# Antibody substitutions against ribosomal protein bL21

The target is bL21, a protein of the bacterial large ribosomal subunit, and the binder is an antibody Fv.

Target sequence: MYAVIKTGGKQYRVKEGDVLKIEQLPFDIGHVIDFTEILMIINGDKTTFGTPFIAKASVKAEVIAQGRHKKIKIIKFRRRKHHMKHMGHRQNFTEIKITAIA

Starting Fv: VH: QVQLQQSGSEMARPGASVKLPCKASGDTFTKHAIHWVKQRHGHGPEWIGNIFPSNDGINYAEKFKNKVTLTVDRSSRTVYMHLSRLTSEDSAVYYCTRSHKDRGLYYWGQGTSLTVSS VL: DILMTQTPLSLPVSLGDQASISCRSSQNLLFNNKSNLLEWYLQRPGQSPKLLIYKASNRVSGVPDRFSGSGSGTDFTLKISRVEAEDLGIYYCFQPTQFPLTFGGGTKLEIK

Modelled complex:
């Protein structure tokens, strides 16, 4: 069984037991989040769609980490000089484990 | 019983740096963010940032990003706030604080009073 | 950043009066169409802030029932039904919904 959840302006397809990094939320490690903005549920051949959210559906997830992604290199060219500049950039995330879909 | 222990007062000269401790006791240290709050005399509190001791999750308010560095010593259960290039604007009381479950910032240190003067 | 605006700035009262403090946020604090993540704190002179209300309306254990929080979305109210001397101080609203976390400017509850 899969669900599509909406959080932080993004959508995630999840199943029970999944571990994923999402747009950061300000919760402590061990906090259980009850996602109620569920766009769809896929159970075998049956797909249920929300309008926009499925009533009484929820996805529970436990926060397992709070951190930043590893640095990504951003190469910036200055038009006049073609100057290469290496810049570090890190995005914040919340890592969650899906514990239930109902 | 959760307690957050801070130093009572600190004095520094302009241009110096200071490192303020927040020592946690009681329950599981690593699961909860330690938040830092600045409060100048006669002003409201300002959230500075937080640190998750278990995995180096660190967030700063933009205003403090180049002033503050948060670190943790897990063996001593202590979070440190490093303030650099001190000015008189850094004179304030600094609180560390922590949540209780999903209820807001329930545990507060007593605050460290920092005075920056020549 | 979510701006938190409190009114009034100062609220003079007599003991036993009802008091009402307003907080407005620049963005909706309703998390996931379920919970309004708005907190109220009291700071008495010379003390650390003390959490009174979380999720807009839930009293923390040990907070007297004369304190009640209400509101949703962007508009929130803290009411004190019968002000006692221990209730005097500065009240702050606070949003924990997105970084940076932000406080309101405060409302000073004081004796007329």
């Amino acid at each position: 069984m899969y669900a599509v959840i909406k959080t932080g302006g993004k959508q995630y397809r999840v199943k029970e037991g999944d571990v994923l990094k999402i747009e950061q939320l300000p919760f402590d490690i061990g906090h259980v989040i009850d996602f109620t903005e569920i766009l769809m549920i896929i159970n075998g051949d049956k797909t249920t769609f929300g309008t926009p959210f499925i009533a009484k559906a929820s996805v529970k997830a436990e926060v397992i980490a709070q951190g930043r992604h590893k640095k990504i290199k951003i190469i910036k060219f200055r038009r006049r000089k073609h100057h290469m500049k290496h810049m570090g950039h890190r995005q914040n995330f919340t890592e969650i484990k899906i514990t239930a879909i109902a | 019983q959760v307690q957050l222990q801070q130093s009572g007062s600190e004095m520094a000269r302009p241009g110096a740096s200071v490192k303020l401790p927040c020592k946690a006791s009681g329950d599981t240290f690593t699961k909860h963010a330690i938040h830092w709050v600045k409060q100048r005399h006669g002003h409201g509190p300002e959230w500075i940032g937080n640190i998750f001791p278990s995995n180096d999750g660190i967030n700063y308010a933009e205003k403090f990003k180049n002033k503050v560095t948060l670190t943790v010593d897990r063996s001593s259960r202590t979070v440190y706030m490093h303030l650099s290039r001190l000015t008189s604007e850094d004179s304030a009381v600094y609180y560390c604080t922590r949540s209780h479950k999903d209820r807001g910032l329930y545990y507060w240190g007593q605050g460290t009073s920092l005075t920056v003067s020549s | 950043d979510i701006l938190m605006t409190q009114t009034p700035l100062s609220l003079p009262v007599s003991l036993g009066d009802q008091a009402s403090i307003s907080c407005r946020s620049s963005q909706n604090l309703l998390f996931n169409n379920k919970s309004n993540l708005l907190e109220w704190y009291l700071q008495r002179p010379g003390q650390s802030p003390k959490l009174l209300i979380y999720k807009a309306s839930n009293r923390v254990s040990g907070v007297p029932d004369r304190f009640s929080g209400s509101g949703s979305g962007t508009d929130f109210t803290l009411k004190i039904s019968r002000v006692e001397a221990e209730d005097l101080g500065i009240y702050y609203c606070f949003q924990p919904t997105q970084f940076p976390l932000t406080f309101g400017g405060g409302t000073k509850l004081e004796i007329k």

The site centres on the target's stretch from Q24 to E37, which mixes loop and strand, with F53 and the strand residues Q66, G67, R68 and N92 alongside. Numbering is sequential along each chain and follows no antibody scheme. All structures and outcomes here come from computation, and none has been measured experimentally.

## Candidate 1

Heavy-chain D56S + light-chain N33W leaves predicted binding about the same. The CDR-L1 tryptophan lies against target F53, where asparagine only grazed E37, while the CDR-H2 serine trades a faint contact with target Q66 for one with R68. The added aromatic contact brings no net gain, and the starting design remains the current lead.

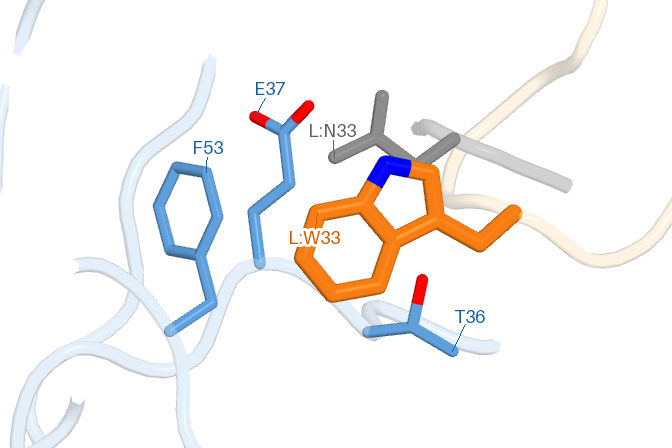
Light-chain N33W near target T36, E37 and F53, with the old side chain gray, the new one orange and the target's residues blue. These views use one predicted model apiece and draw its polar contacts as dashes; the description keeps to bonds found in a majority of the models.

## Candidate 2

With heavy-chain S99N + D102F, both in CDR-H3, computed binding hardly moves. Asparagine loses serine's hydrogen bond to target D28, and heavy-chain H32 stops packing there. Phenylalanine keeps the contact with target H31 and also reaches D28, so gains and losses may cancel. Neither substitution is kept.

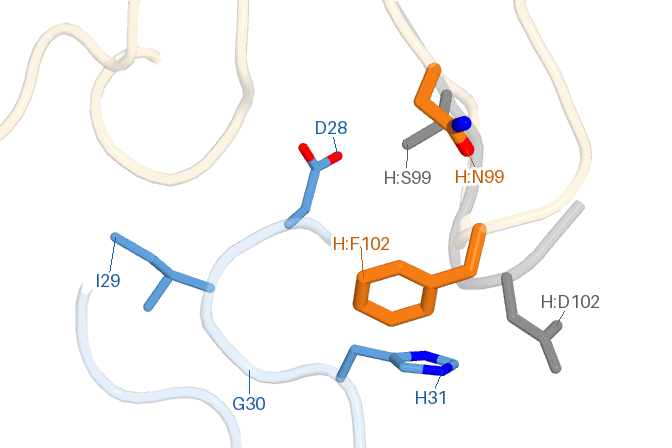
Heavy-chain S99N + D102F beside target D28, I29, G30 and H31.

## Candidate 3

Heavy-chain G57L + I58T is predicted to stabilize the complex. Glycine in CDR-H2 only skimmed target Q66 and G67, whereas leucine lies along both and R68. Threonine keeps isoleucine's faint contact with target N92 and loses that with R68. Covering the strand with a nonpolar side chain is a plausible reason, though the substitutions are not tested separately. Both enter the current lead.

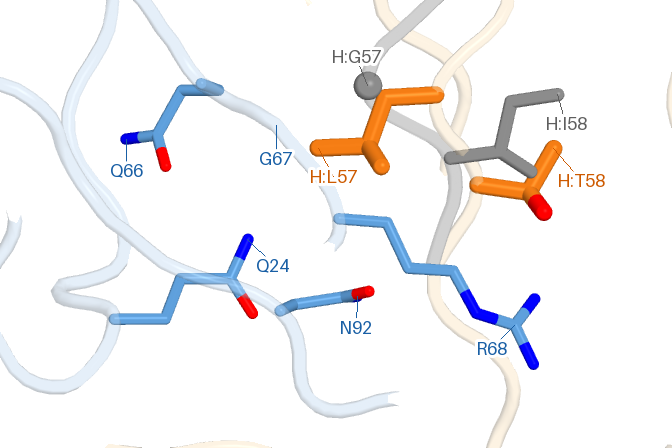
Heavy-chain G57L + I58T with target Q66, G67, R68 and N92.

## Candidate 4

Heavy-chain F52D makes the Fv far less likely to bind, by the model. The CDR-H2 phenylalanine rested against target Q66, and with aspartate the complex can no longer be placed reliably. Losing the ring and adding negative charge near target D28 may both contribute. The current lead keeps F52.

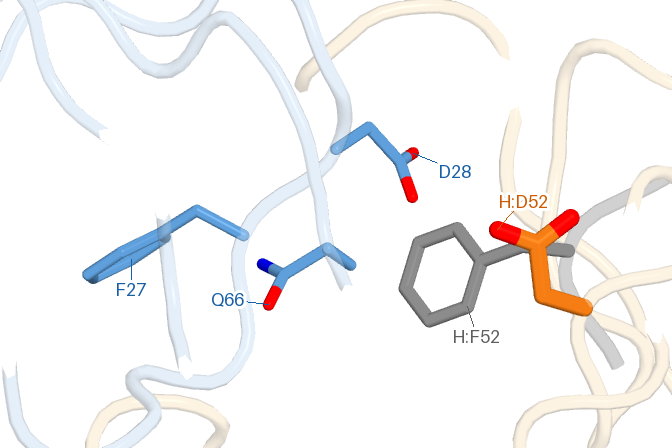
Heavy-chain F52D near target F27, D28 and Q66.

## Candidate 5

The modelled interface improves with light-chain T97I. Threonine and isoleucine alike only brush target P26, so direct contact does not explain the gain. Light-chain L101 now packs against that proline, which suggests a small rearrangement of CDR-L3. The substitution is carried forward.

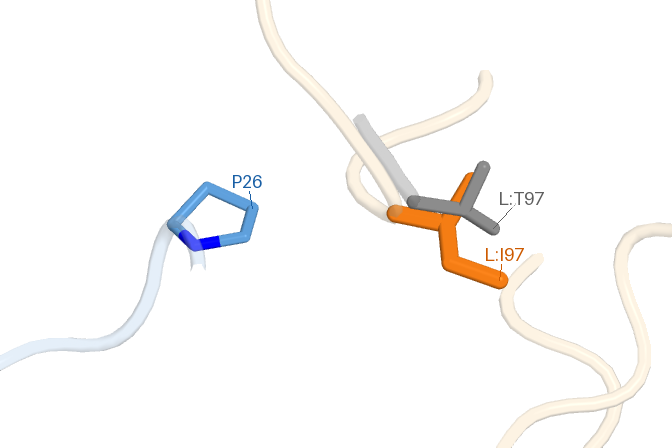
Light-chain T97I beside target P26.

## Candidate 6

After heavy-chain A33K, computed binding goes down sharply. The CDR-H1 alanine hydrogen-bonded to target D28 through its backbone, but the lysine variant yields no dependable arrangement of the complex. Although lysine could in principle pair with aspartate, such a close approach probably leaves no room for a long side chain. Alanine stays.

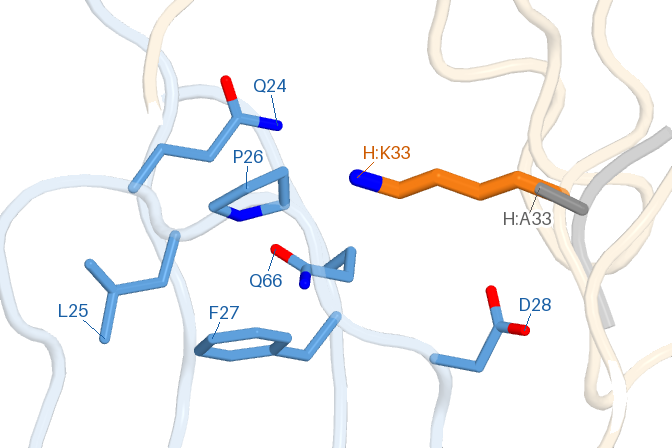
Heavy-chain A33K with target Q24, P26, F27, D28 and Q66.

## Candidate 7

Predicted binding is weaker for heavy-chain L57G + S99R. Returning to glycine removes the packing along target Q66, G67 and R68. Arginine gives up serine's hydrogen bond and only grazes target P26 and D28, forming no salt bridge. Heavy-chain N59 also loses a hydrogen bond to target Q24, and light-chain L101 leaves P26. The result fits a useful role for leucine without isolating it, and the current lead stands.

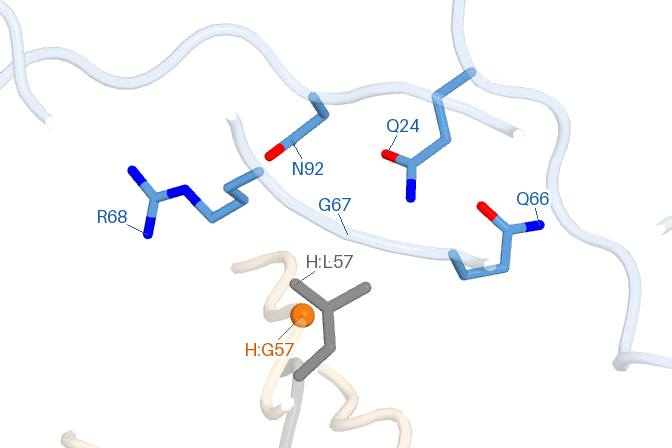
Heavy-chain L57G with target Q66, G67, R68 and N92.

## Candidate 8

Heavy-chain H32Y + light-chain N33R makes the Fv more likely to bind, by the model. Tyrosine in CDR-H1 still lies against target D28 but lacks histidine's hydrogen bond. Where asparagine skimmed target T36 and E37, arginine hydrogen-bonds to the T36 backbone and rests on F53. Tryptophan also reached F53 in candidate 1 without a net gain, so the hydrogen bond may matter, although tyrosine's share is unknown. Both substitutions are adopted.

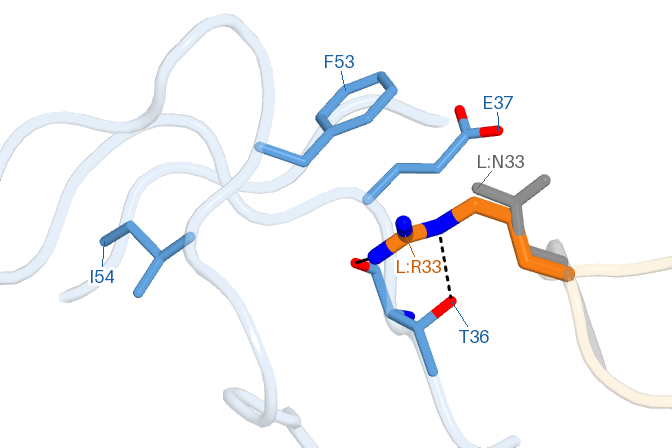
Light-chain N33R with target T36, E37, F53 and I54.

## Candidate 9

Light-chain L37A + L101E is predicted to destabilize the complex. Alanine in CDR-L1 no longer reaches target F27, and glutamate in CDR-L3 makes only a faint contact with P26, where leucine packed. Light-chain I97 now meets both target residues, apparently without making up the loss. This nonpolar patch seems to suit the leucines, and both are retained.

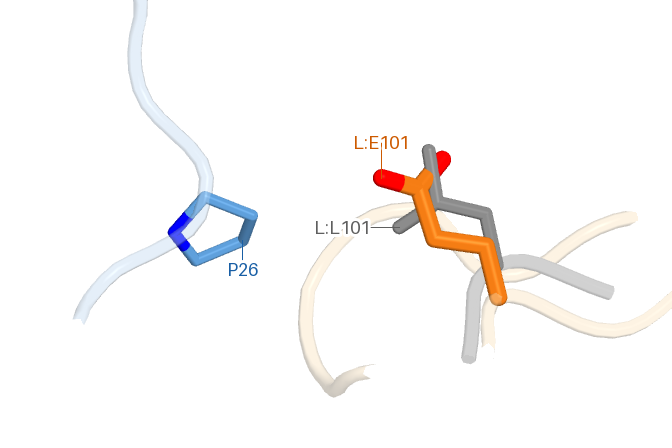
Light-chain L101E beside target P26.

## Candidate 10

Computed binding goes up with heavy-chain F52Y + light-chain P96S. Tyrosine preserves the ring's contact with target Q66 and adds a hydrogen bond to the F27 backbone, while heavy-chain L57 extends its packing to target N92. Serine in CDR-L3, like proline, only brushes target P26. The added hydroxyl is the most visible explanation, but a change in loop flexibility could contribute. The pair joins the current lead.

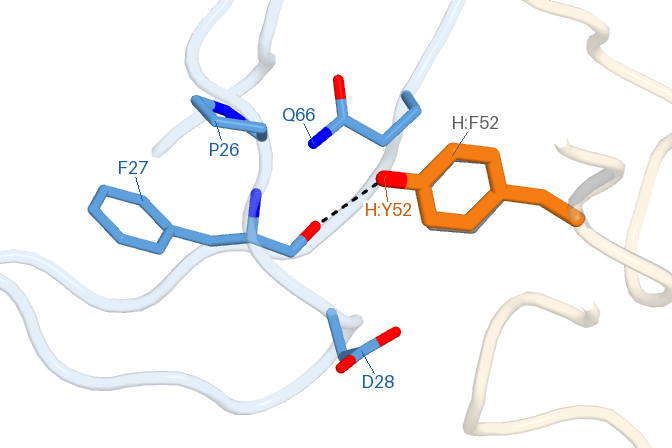
Heavy-chain F52Y with target P26, F27, D28 and Q66.

## Candidate 11

The modelled interface deteriorates with light-chain R33Y + L37F. Tyrosine lies against target E37, giving up arginine's hydrogen bond to T36 and its contact with F53. Phenylalanine meets target F27 as leucine did. Further away, heavy-chain K31 loses its backbone hydrogen bond with target I29, and heavy-chain L57 leaves N92, suggesting that the rings shift the whole fit. Neither is kept.

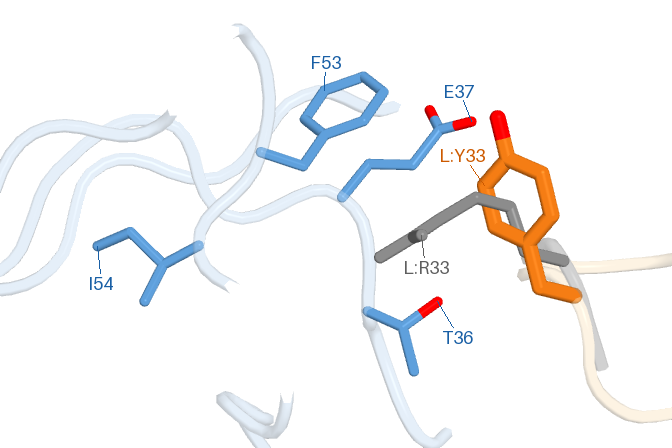
Light-chain R33Y with target T36, E37, F53 and I54.

## Candidate 12

For heavy-chain Y52L + light-chain I97P, predicted binding is much weaker. Leucine loses the hydrogen bond to target F27 and only skims I29 and Q66, while proline stays as marginal to target P26 as isoleucine was. Heavy-chain K31, A33 and N59 lose their hydrogen bonds to target I29, D28 and Q24, respectively, and light-chain K34 approaches the like-charged target K60. As in candidate 4, removing the ring may unseat the heavy chain, though proline could also distort CDR-L3. The current lead is unchanged.

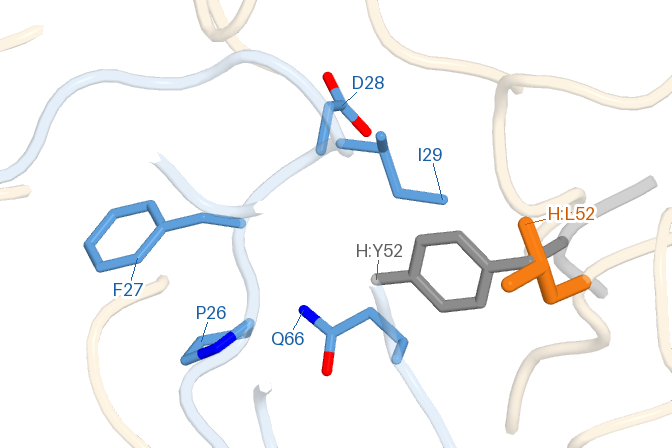
Heavy-chain Y52L with target F27, D28, I29 and Q66.

## Candidate 13

Heavy-chain L57V + light-chain L37D lowers computed binding. The shorter valine still covers target Q66 and G67 but falls short of R68 and N92. Aspartate, a poor partner for an aromatic face, loses leucine's contact with target F27. Either loss could account for the decline, and both leucines stay.

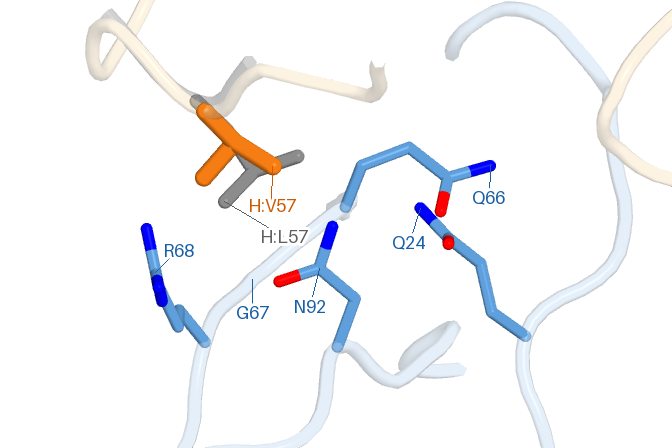
Heavy-chain L57V with target Q66, G67, R68 and N92.

## Candidate 14

Light-chain F31W + L37I is predicted to destabilize the complex severely. Phenylalanine in CDR-L1 fitted against target L25, F27 and I33, but tryptophan misses I33. Isoleucine loses leucine's contact with F27, and light-chain L101 leaves target P26, while light-chain N32 gains contact with target T36. Both replacements are hydrophobic, so shape appears to matter as well as chemistry. The pair is set aside.

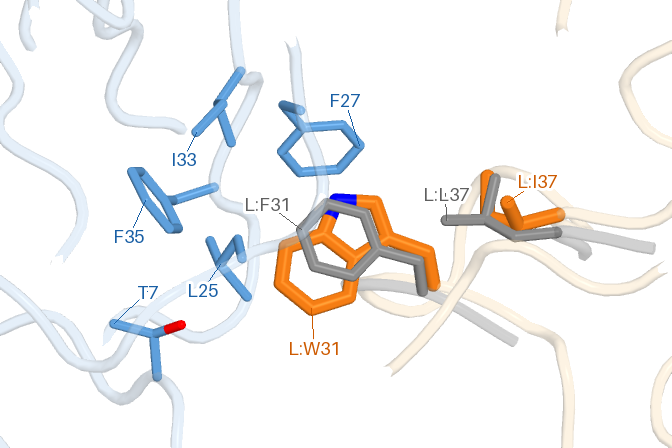
Light-chain F31W + L37I with target L25, F27, I33 and F35.

## Candidate 15

With heavy-chain Y52F + light-chain F31K, the modelled interface deteriorates markedly. Phenylalanine keeps the contact with target Q66 but cannot hydrogen-bond to F27. Lysine retains only F27 from the target's L25, F27 and I33 cluster. Hydrogen bonds from heavy-chain K31 to target I29 and from light-chain N32 to the target T36 backbone disappear, as does heavy-chain L57's contact with target N92. Earlier leads tolerated F52, so lysine in a nonpolar patch is the likelier main cause. Neither is adopted.

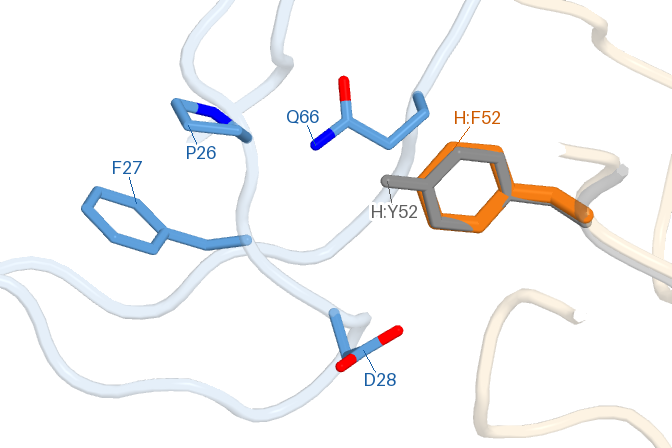
Heavy-chain Y52F with target P26, F27, D28 and Q66.

## Candidate 16

Heavy-chain K31S + S99A produces little change in predicted binding. Serine in CDR-H1 loses lysine's packing against target I29 but keeps the backbone hydrogen bond, which needs no particular side chain. Alanine drops the hydrogen bond to target D28, and light-chain R33 gains contact with target E37. As in candidate 2, the S99 bond seems dispensable. The current lead holds.

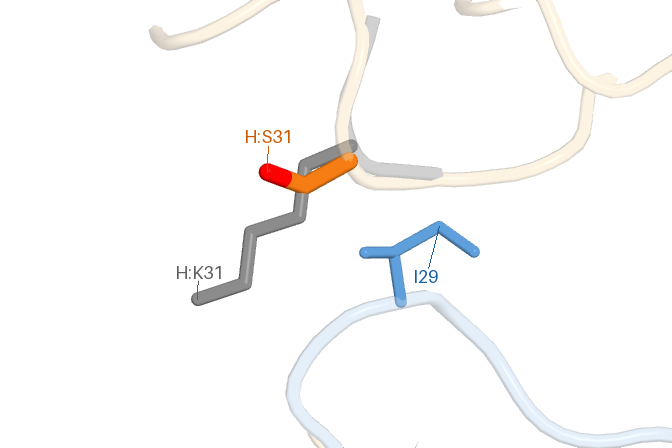
Heavy-chain K31S beside target I29.

## The final design

Candidate 10 is the best overall, with a confidently modelled interface and far stronger predicted binding than the start. It carries heavy-chain H32Y + F52Y + G57L + I58T and light-chain N33R + P96S + T97I.

Final Fv: VH: QVQLQQSGSEMARPGASVKLPCKASGDTFTKYAIHWVKQRHGHGPEWIGNIYPSNDLTNYAEKFKNKVTLTVDRSSRTVYMHLSRLTSEDSAVYYCTRSHKDRGLYYWGQGTSLTVSS VL: DILMTQTPLSLPVSLGDQASISCRSSQNLLFNRKSNLLEWYLQRPGQSPKLLIYKASNRVSGVPDRFSGSGSGTDFTLKISRVEAEDLGIYYCFQSIQFPLTFGGGTKLEIK

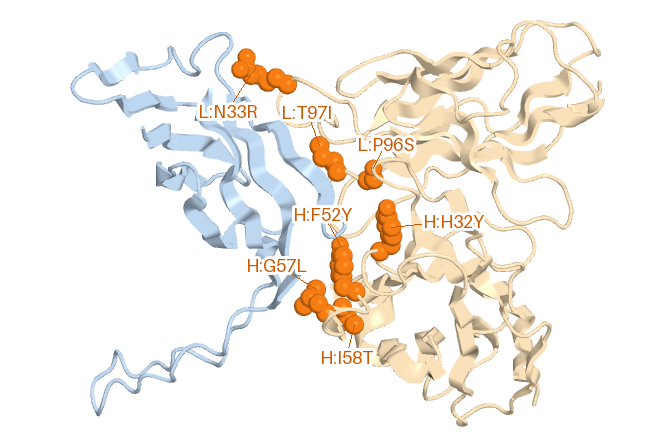
The whole final complex, with the target pale blue, the binder pale orange and side chains that differ from the start as orange spheres.

## What bL21 wants from a binder

The predictions favor well-fitted nonpolar side chains on the target's L25, P26, F27 and I33: phenylalanine at light-chain 31 and leucines at 37 and 101, helped indirectly by isoleucine at 97. At the edge of this patch they favor arginine at light-chain 33, reaching target T36 and F53. Light-chain N32 and K34, never varied, supply hydrogen bonds and a salt bridge around target D34.

On the heavy chain, they favor an aromatic residue at 52, preferably tyrosine bridging target F27 and Q66, and leucine at 57 to span Q66 to R68 and N92. Small heavy-chain A33 suits the close backbone approach to target D28, while the side chains at heavy-chain 31 and 99 appear more forgiving.

By the model, the changes to avoid are a long side chain at heavy-chain 33, loss of the ring at 52, shortening of 57, and charge or altered shape at the light chain's nonpolar contacts. Only heavy-chain F52D, heavy-chain A33K and light-chain T97I were tested alone, so the other preferences are inferred from paired substitutions.